Engineer: A histidine on one strand marks this site, with a second histidine on a nearby helix. The target is subunit IIA of a bacterial PTS fructose transporter, and the binder is a 64-residue, three-helix miniprotein.

Target sequence: MELTEILTTDLILYPVQATTKEDVISQLVNVLVKNGKLSEPEEAKSAIIKREEVMTTGVGKGVALPHGKYAHTEEVLISFGISKEGVNFDAIDGQPVHIFVLLLTPEKYPSKHLKLLSKFSRMLNIAECREELLTADSATEIAEILYRYDKTM

Starting binder: SRFASDEGFLAVLAHEAERLPEAEREEFRRRLREVRRALERLRNGDPAAAAEAERLLDELVDSV

This is the structural model for those sequences.
């Protein structure tokens, strides 16, 4: 499963100009709505917020992986965002989050869901990858970085 | 702090692995325990543990 097929440039929000966890989740869900991927944004937002309440997905190093179950899709939905200034996301290391991967999955694809989370976890744990993403100046440049790292993994 | 970030990713993966079928879930938990043991050895200053933890983490990720 290649990112070029499931995370097109129109699903990349740059820049994210949000100040709260709930706001950045809302903006990333709305990217999916704007691109015809998602029809019930309040249900999706609620699912992600409820998941966040269990345990933060702000995993440290400026990265968060907000995700949730969403029954009204046959496929995994992904949006991606970069905040230059950072967002208070209750990350486990107490630092602002700059890089966001939002993932919505139907319950019937737990292996695909986990595989995508694992892919982004490996990629975003690479310091050089994070540094390139944070210096990028467009959604197109961000996409090119993500696709390059996807190919080398 | 490095270990905190690794555990953050692992905790997210562990939570989502609960949705897997029982047999796959048990295998994922086994691999996760191996990764966590290697990270604990690394935290305790074992120099060999870094390469092992990276290998085990890659294997965990590739197993899904």
């Amino acid at each position: 499963m290649e990112l070029t097929e499931i995370l097109t440039t129109d699903l990349i929000l740059y820049p994210v100009q949000a100040t709260t966890k709930e706001d950045v989740i809302s903006q990333l869900v709305n990217v999916l709505v704007k691109n015809g991927k998602l029809s019930e944004p309040e249900e999706a937002k609620s699912a992600i917020i409820k998941r966040e309440e269990v345990m933060t997905t702000g995993v440290g190093k400026g990265v968060a992986l907000p995700h949730g179950k969403y029954a009204h899709t046959e496929e995994v939905l992904i949006s991606f965002g970069i905040s230059k200034e950072g967002v208070n996301f209750d990350a486990i290391d107490g630092q602002p989050v700059h890089i966001f991967v939002l993932l919505l999955t139907p319950e019937k694809y737990p292996s695909k869901h986990l595989k995508l989370l694992s892919k982004f976890s490996r990629m975003l744990n690479i310091a050089e990858c994070r540094e390139e993403l944070l210096t990028a100046d467009s959604a197109t440049e961000i996409a090119e970085i993500l696709y390059r790292y996807d190919k080398t993994m | 702090s490095r270990f905190a970030s690794d555990e953050g990713f692992l905790a997210v993966l562990a939570h989502e692995a609960e949705r897997l079928p029982e047999a796959e879930r048990e295998e994922f938990r086994r691999r996760l325990r191996e990764v966590r043991r290697a990270l604990e050895r690394l935290r305790n200053g074992d120099p060999a543990a870094a390469a092992e933890a990276e290998r085990l983490l890659d294997e965990l990720v590739d197993s899904v």

Analyst: None of these binders has been made or tested, so every structure and binding effect here is computed. At the start, the binder's first helix lays Phe9, Val12 and Leu13 on largely hydrophobic surface, and its Glu16 meets those target histidines, His67 and His113. Its third helix lies near target Arg122.

Engineer: If the binder carries L57W, does binding get stronger?

Analyst: Yes, much stronger, by prediction. Leu57, in the binder's third helix, has no lasting target contact, whereas tryptophan rests against target Ser121 and Arg122. Its broad ring probably spans a gap that leucine cannot. Binder Val61 also gains contacts with target Lys115 and Lys119. This becomes the best design so far.

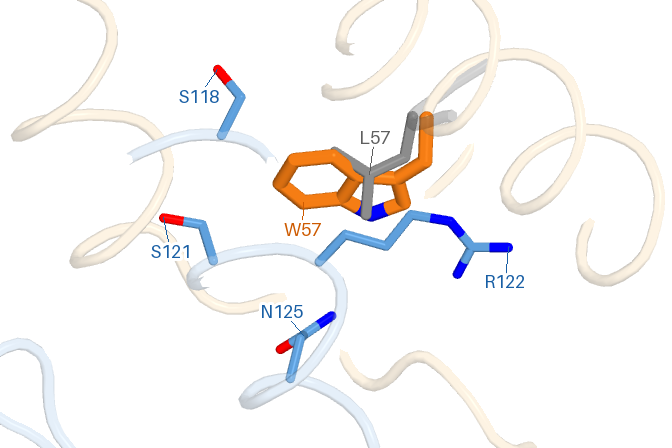
L57W near target Ser121 and Arg122, with the old binder overlaid on the new pose, the old side chain gray, the new one orange and target residues blue. Throughout, dashed lines are the polar contacts of just the one model drawn; only those that persist from model to model count as bonds in the text.

Engineer: Rate D6E, V12I, V35I and V61I together as positive, negative or null for affinity.

Analyst: Positive, the prediction says, and all four are kept. Binder Ile12 still touches target Thr57 and Val59, and Ile61 keeps valine's partners. Glu6 only grazes the target, and Ile35 makes no stable contact. Elsewhere, binder Glu54 gains a salt bridge and a backbone hydrogen bond to target Arg122. Slightly larger side chains may fit more snugly, but no single edit can take the credit.

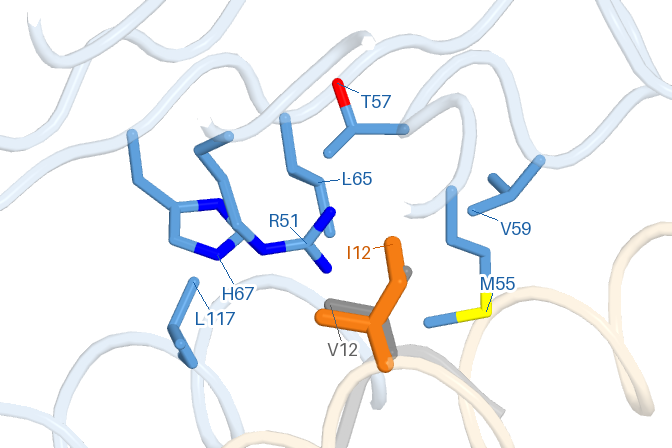
V12I among target Thr57, Val59 and Leu65.

Engineer: Is the combined effect of F9I, E16P, I61L and D62Y positive, negative or null?

Analyst: Strongly negative in the model, so they are dropped. No reliable bound structure emerges. Binder Glu16 normally forms a salt bridge with target Arg51 and hydrogen bonds with both histidines. Proline can supply none of these and tends to disrupt helices, making it a plausible culprit, though the other edits may contribute.

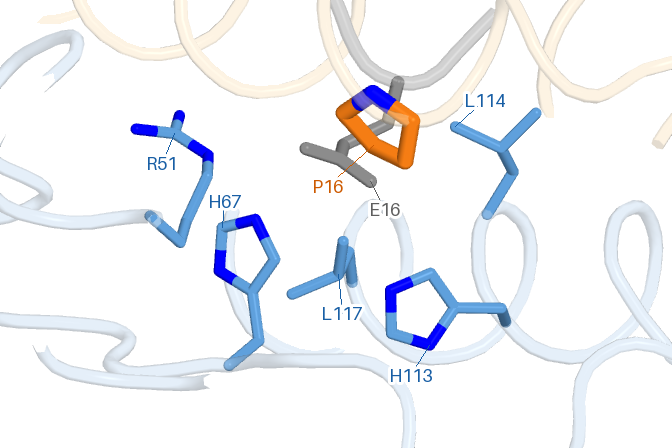
E16P by target Arg51, His67 and His113.

Engineer: Suppose the best design so far acquires D58E. Which way does binding move?

Analyst: Probably nowhere; the prediction stays flat. Either acid at this third-helix position pairs with target Arg122, so the extra length seems to add little. The binder keeps Asp58.

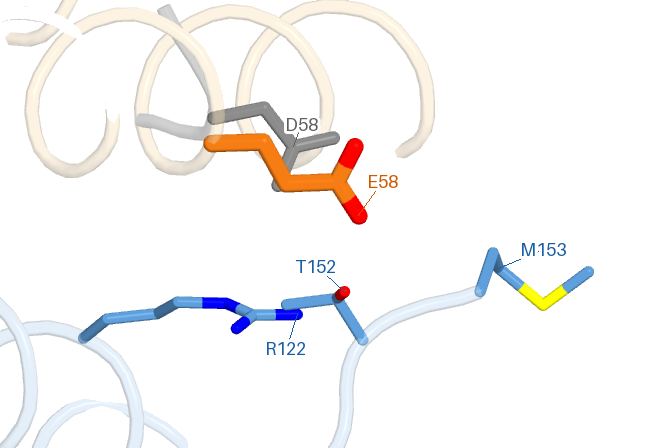
D58E beside target Arg122.

Engineer: Is binding preserved, improved or reduced following V64Q?

Analyst: Preserved, as modelled. At the binder's tail, glutamine retains valine's contacts with target Leu114 and Lys115 and adds Ser111, while binder Ile61 loses its backbone hydrogen bond to Lys115. This edge apparently accepts a polar residue, but Val64 stays.

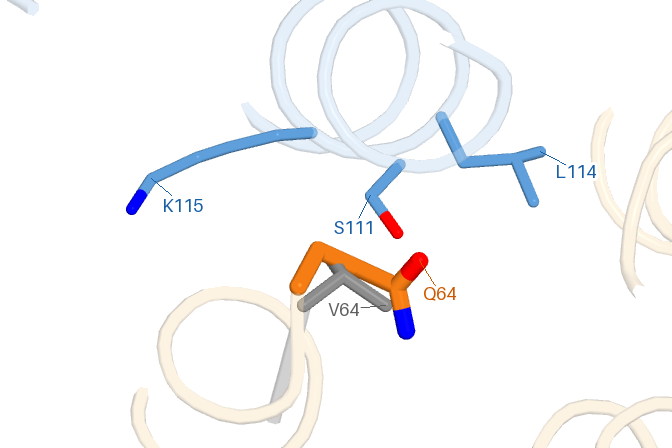
V64Q near target Ser111, Leu114 and Lys115.

Engineer: Could E16T, W57F, D58E and V64I together weaken the interaction?

Analyst: Yes, they are expected to weaken it greatly, and are discarded. Binder Thr16 still touches the target but loses the salt bridge to Arg51 and both histidine hydrogen bonds. Binder Phe57 keeps tryptophan's partners with a smaller ring, and Ile64 adds target Ser111. D58E is neutral alone. Losing the acid at 16 is the likeliest cause, though it is not isolated.

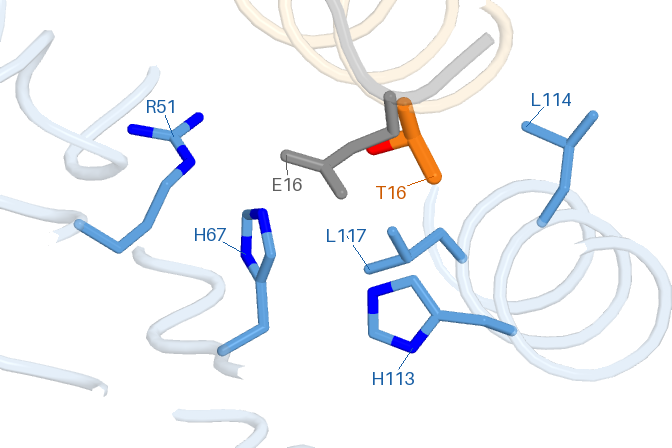
E16T facing target Arg51, His67 and His113.

Engineer: Would the binder hold on more tightly with F9H?

Analyst: No, predicted binding stays about the same. Phe9, in the binder's first helix, touches target Val59, Val63, Leu65, Ser121, Leu124 and Asn125. Histidine gives up Val63, Leu65 and Leu124 but hydrogen bonds to Ser121, which may compensate. Phe9 is retained.

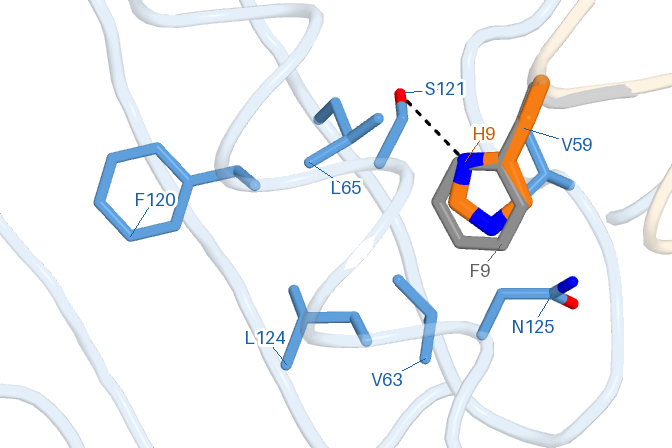
F9H among target Val59, Ser121 and Asn125.

Engineer: How do F9M and E16D together rate for affinity?

Analyst: Null, most likely, so neither is adopted. Binder Met9 keeps much of the hydrophobic contact, missing target Val63 and Leu65. Binder Asp16 touches less surface than glutamate, yet holds the salt bridge to target Arg51 and both histidine hydrogen bonds. That suggests the carboxylate matters more than the length of its stem.

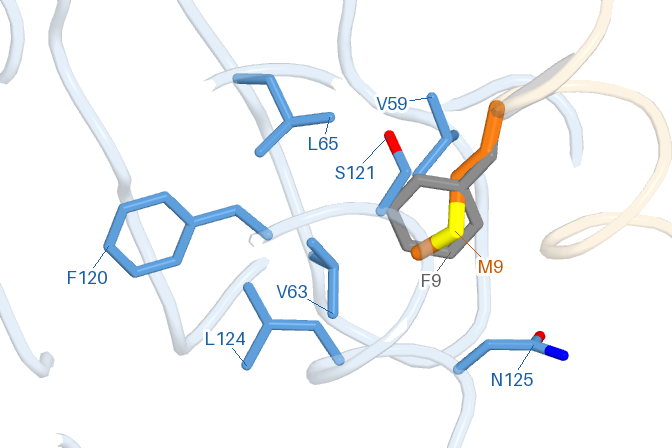
F9M near target Val59, Ser121 and Leu124.

Engineer: What is the effect on affinity of combining S5E, F28W, W57Y and D62E?

Analyst: The predicted effect is large and negative, and the set is rejected. Binder Tyr57 keeps target Arg122 but loses Ser121. Binder Glu5 loses target Gly60, Trp28 still meets target Leu114, and Glu62 has no persistent partner. Binder Arg19 also loses target Lys69 and His113. The smaller ring at 57 may contribute, but the blame cannot be apportioned.

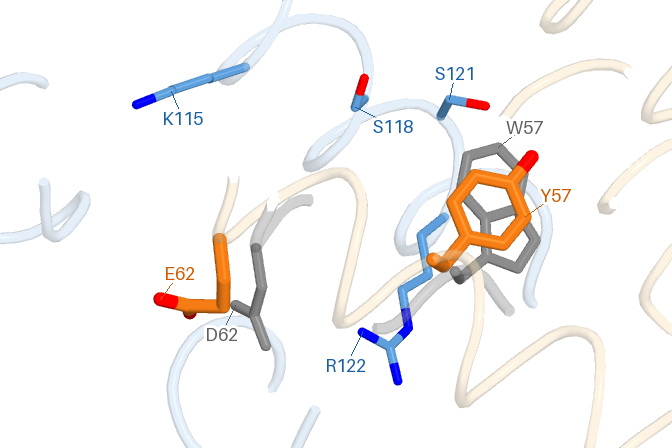
W57Y and D62E near target Lys115, Ser121 and Arg122.

Engineer: In which direction would F3M move binding?

Analyst: In neither, according to the model. Phe3, in the binder's opening loop, only brushes target Lys61, and methionine makes no lasting contact, so little seems at stake. Phe3 remains.

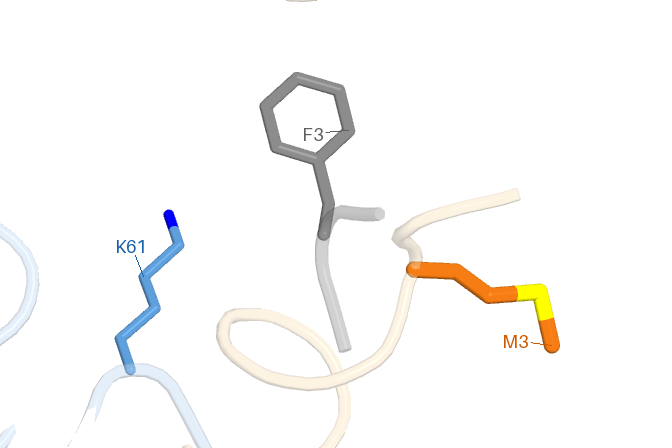
F3M near target Lys61.

Engineer: After F3N and I61K, is binding preserved, improved or reduced?

Analyst: Reduced, by prediction, so both are set aside. Binder Asn3 stays clear of the target. Binder Lys61 reaches target Arg122 and Met153, but loses isoleucine's contact with Ser118 and its backbone hydrogen bond to Lys115. Binder Glu54 also loses its bonds to Arg122. A positive charge probably sits poorly among the target's Lys115, Lys119 and Arg122, although F3N could play a part.

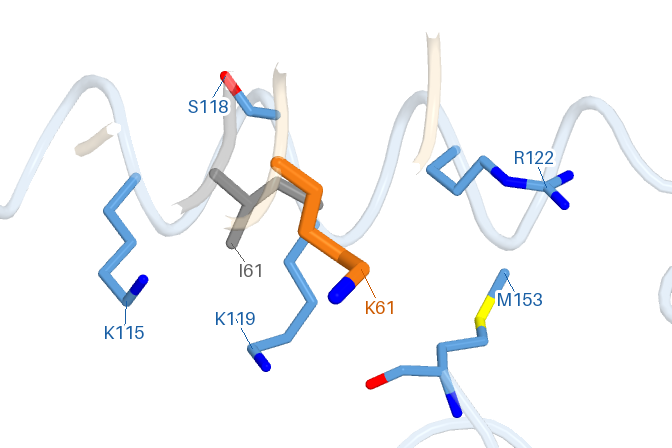
I61K among target Lys115, Lys119, Arg122 and Met153.

Engineer: Could G8Q with E54D weaken the interaction?

Analyst: Unlikely; they are predicted to strengthen it, and both join the best design so far. Binder Gly8 hardly reaches the target, whereas glutamine lies against target Val59 and Ile92 and hydrogen bonds to the backbone of Thr56. It also suits a helix better than glycine. Binder Asp54 keeps the salt bridge to target Arg122 but loses the backbone bond. Gln8 looks the likelier contributor, though the edits are not separated.

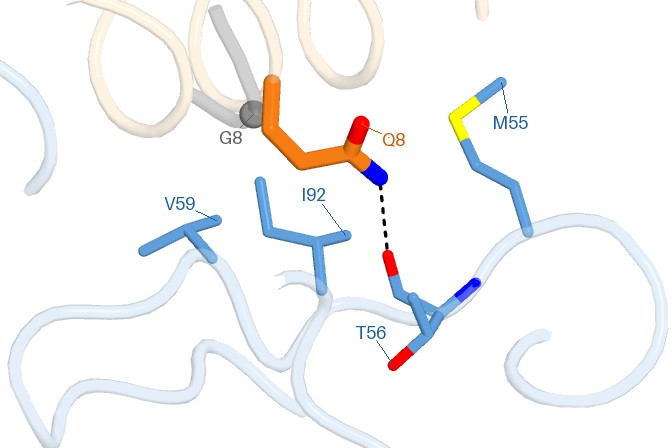
G8Q beside target Thr56, Val59 and Ile92.

Engineer: If the binder carries R2Q, I12W, L60Y and V64H, does binding strengthen?

Analyst: No, modelled binding weakens sharply, and the mutant is dropped. Binder Trp12 touches far more than isoleucine, including target Met55, Leu65, His67 and Leu117, and Tyr60 reaches target Leu114 and Lys115. But the binder shifts, its Ser5 and Glu6 lose contacts, and its His64 only skims the surface. Gln2 has no steady partner. The bulky rings may push the binder out of position, so more contact need not mean a better fit.

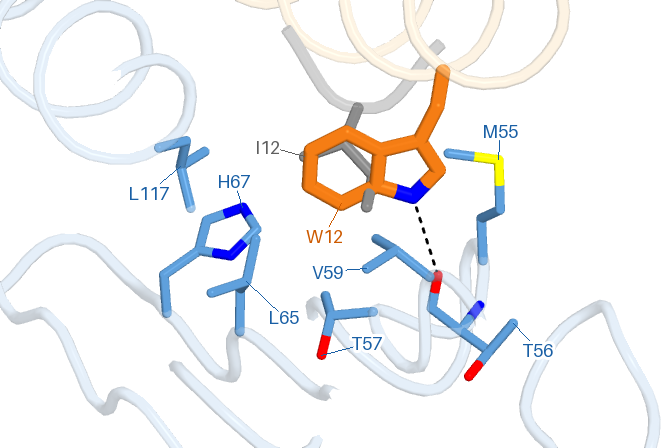
I12W among target Met55, Thr57, Leu65 and His67.

Engineer: Rate the combination of R2P, S5T, E24Q and E26R for affinity.

Analyst: Positive, most likely, and all four carry forward. Binder Thr5 keeps serine's hydrogen bond to the backbone of target Val59 and now also packs against that residue. Gln24, in the binder's second helix, hydrogen bonds to target Ser111, which glutamate only grazes. Pro2 and Arg26 have little or no target contact. The additions at 5 and 24 may explain the gain, but neither is tried alone.

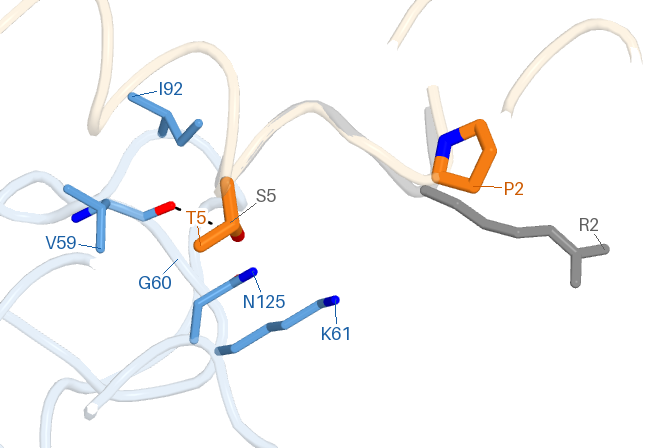
S5T and R2P near target Val59, Gly60 and Lys61.

Engineer: Taken together, are F9Q, L13K, R19Y and D62Y positive, negative or null?

Analyst: Heavily negative in the prediction, so none is kept. The model finds no dependable placement. Binder Leu13 normally rests on target Leu117 and Ser118, where lysine could bury a charge. Binder Gln9 puts a polar amide by a largely greasy patch, and Tyr19 replaces an arginine that hydrogen bonds to target Thr105 and His113. Any of these, or D62Y, might contribute.

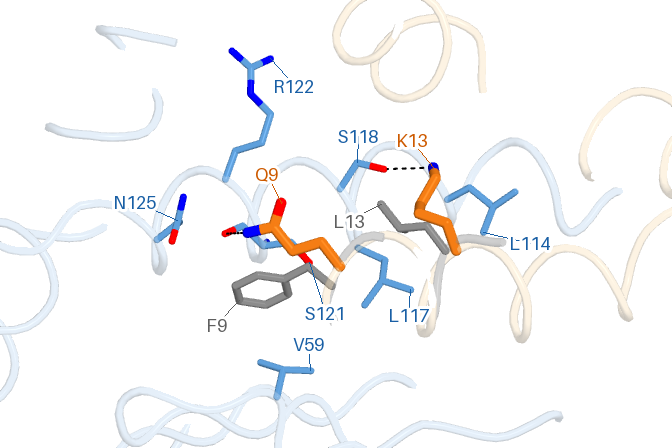
F9Q and L13K near target Val59, Leu117 and Ser121.

Engineer: If the best design so far acquires F28H, where does binding go?

Analyst: Downward, as computed, so Phe28 stays. Both rings at this second-helix position touch target Leu114, but histidine is smaller and more polar, probably a poorer partner for leucine. Binder Glu16 also loses target Leu114, and binder Arg19 loses target His113, hinting at a disturbance that spreads to the first helix.

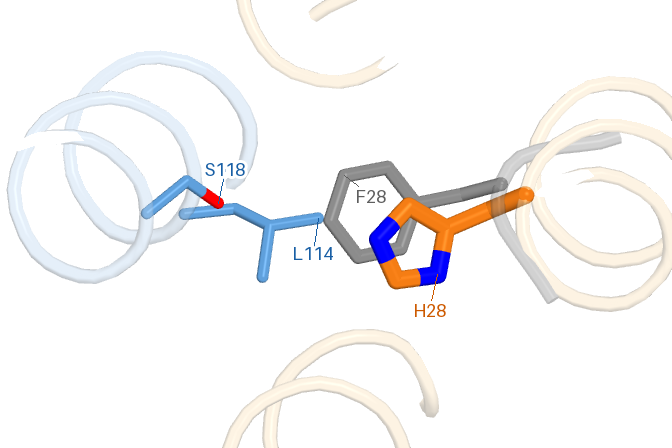
F28H beside target Leu114 and Ser118.

Engineer: Which design comes out best overall?

Analyst: The one carrying R2P, S5T, D6E, G8Q, V12I, E24Q, E26R, V35I, E54D, L57W and V61I. It is predicted to bind far better than the start, with a confidently modelled interface.

Final binder: SPFATEEQFLAILAHEAERLPEAQRREFRRRLREIRRALERLRNGDPAAAAEADRLWDELIDSV

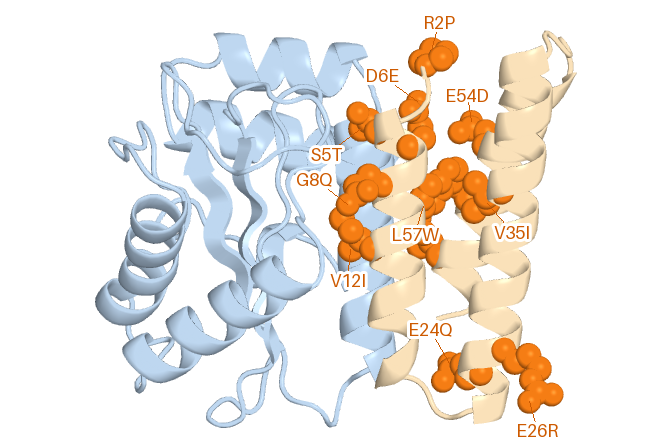
The whole final complex, with the target pale blue, the binder pale orange and side chains that differ from the start as orange spheres.

Engineer: What does this target want from a binder?

Analyst: The predictions favor an acid at binder position 16, facing target Arg51, His67 and His113. They favor tryptophan at 57 against target Ser121 and Arg122, the clearest gain from a single edit, with acids at binder positions 54 and 58 near that arginine.

The favored hydrophobic face has binder Phe9, Ile12, Leu13 and Ile61, with Phe28 against target Leu114. Position 9 also tolerates histidine, or methionine alongside Asp16. Around the rim, binder Thr5, Gln8, Arg19 and Gln24 supply hydrogen bonds, while positions 3 and 64 appear more forgiving.

The predictions argue against histidine at binder position 28. Less certainly, since these edits come in groups, they disfavor removing the acid at 16, shrinking the ring at 57, crowding positions 12 and 60 with large rings, and placing lysine at 13 or 61.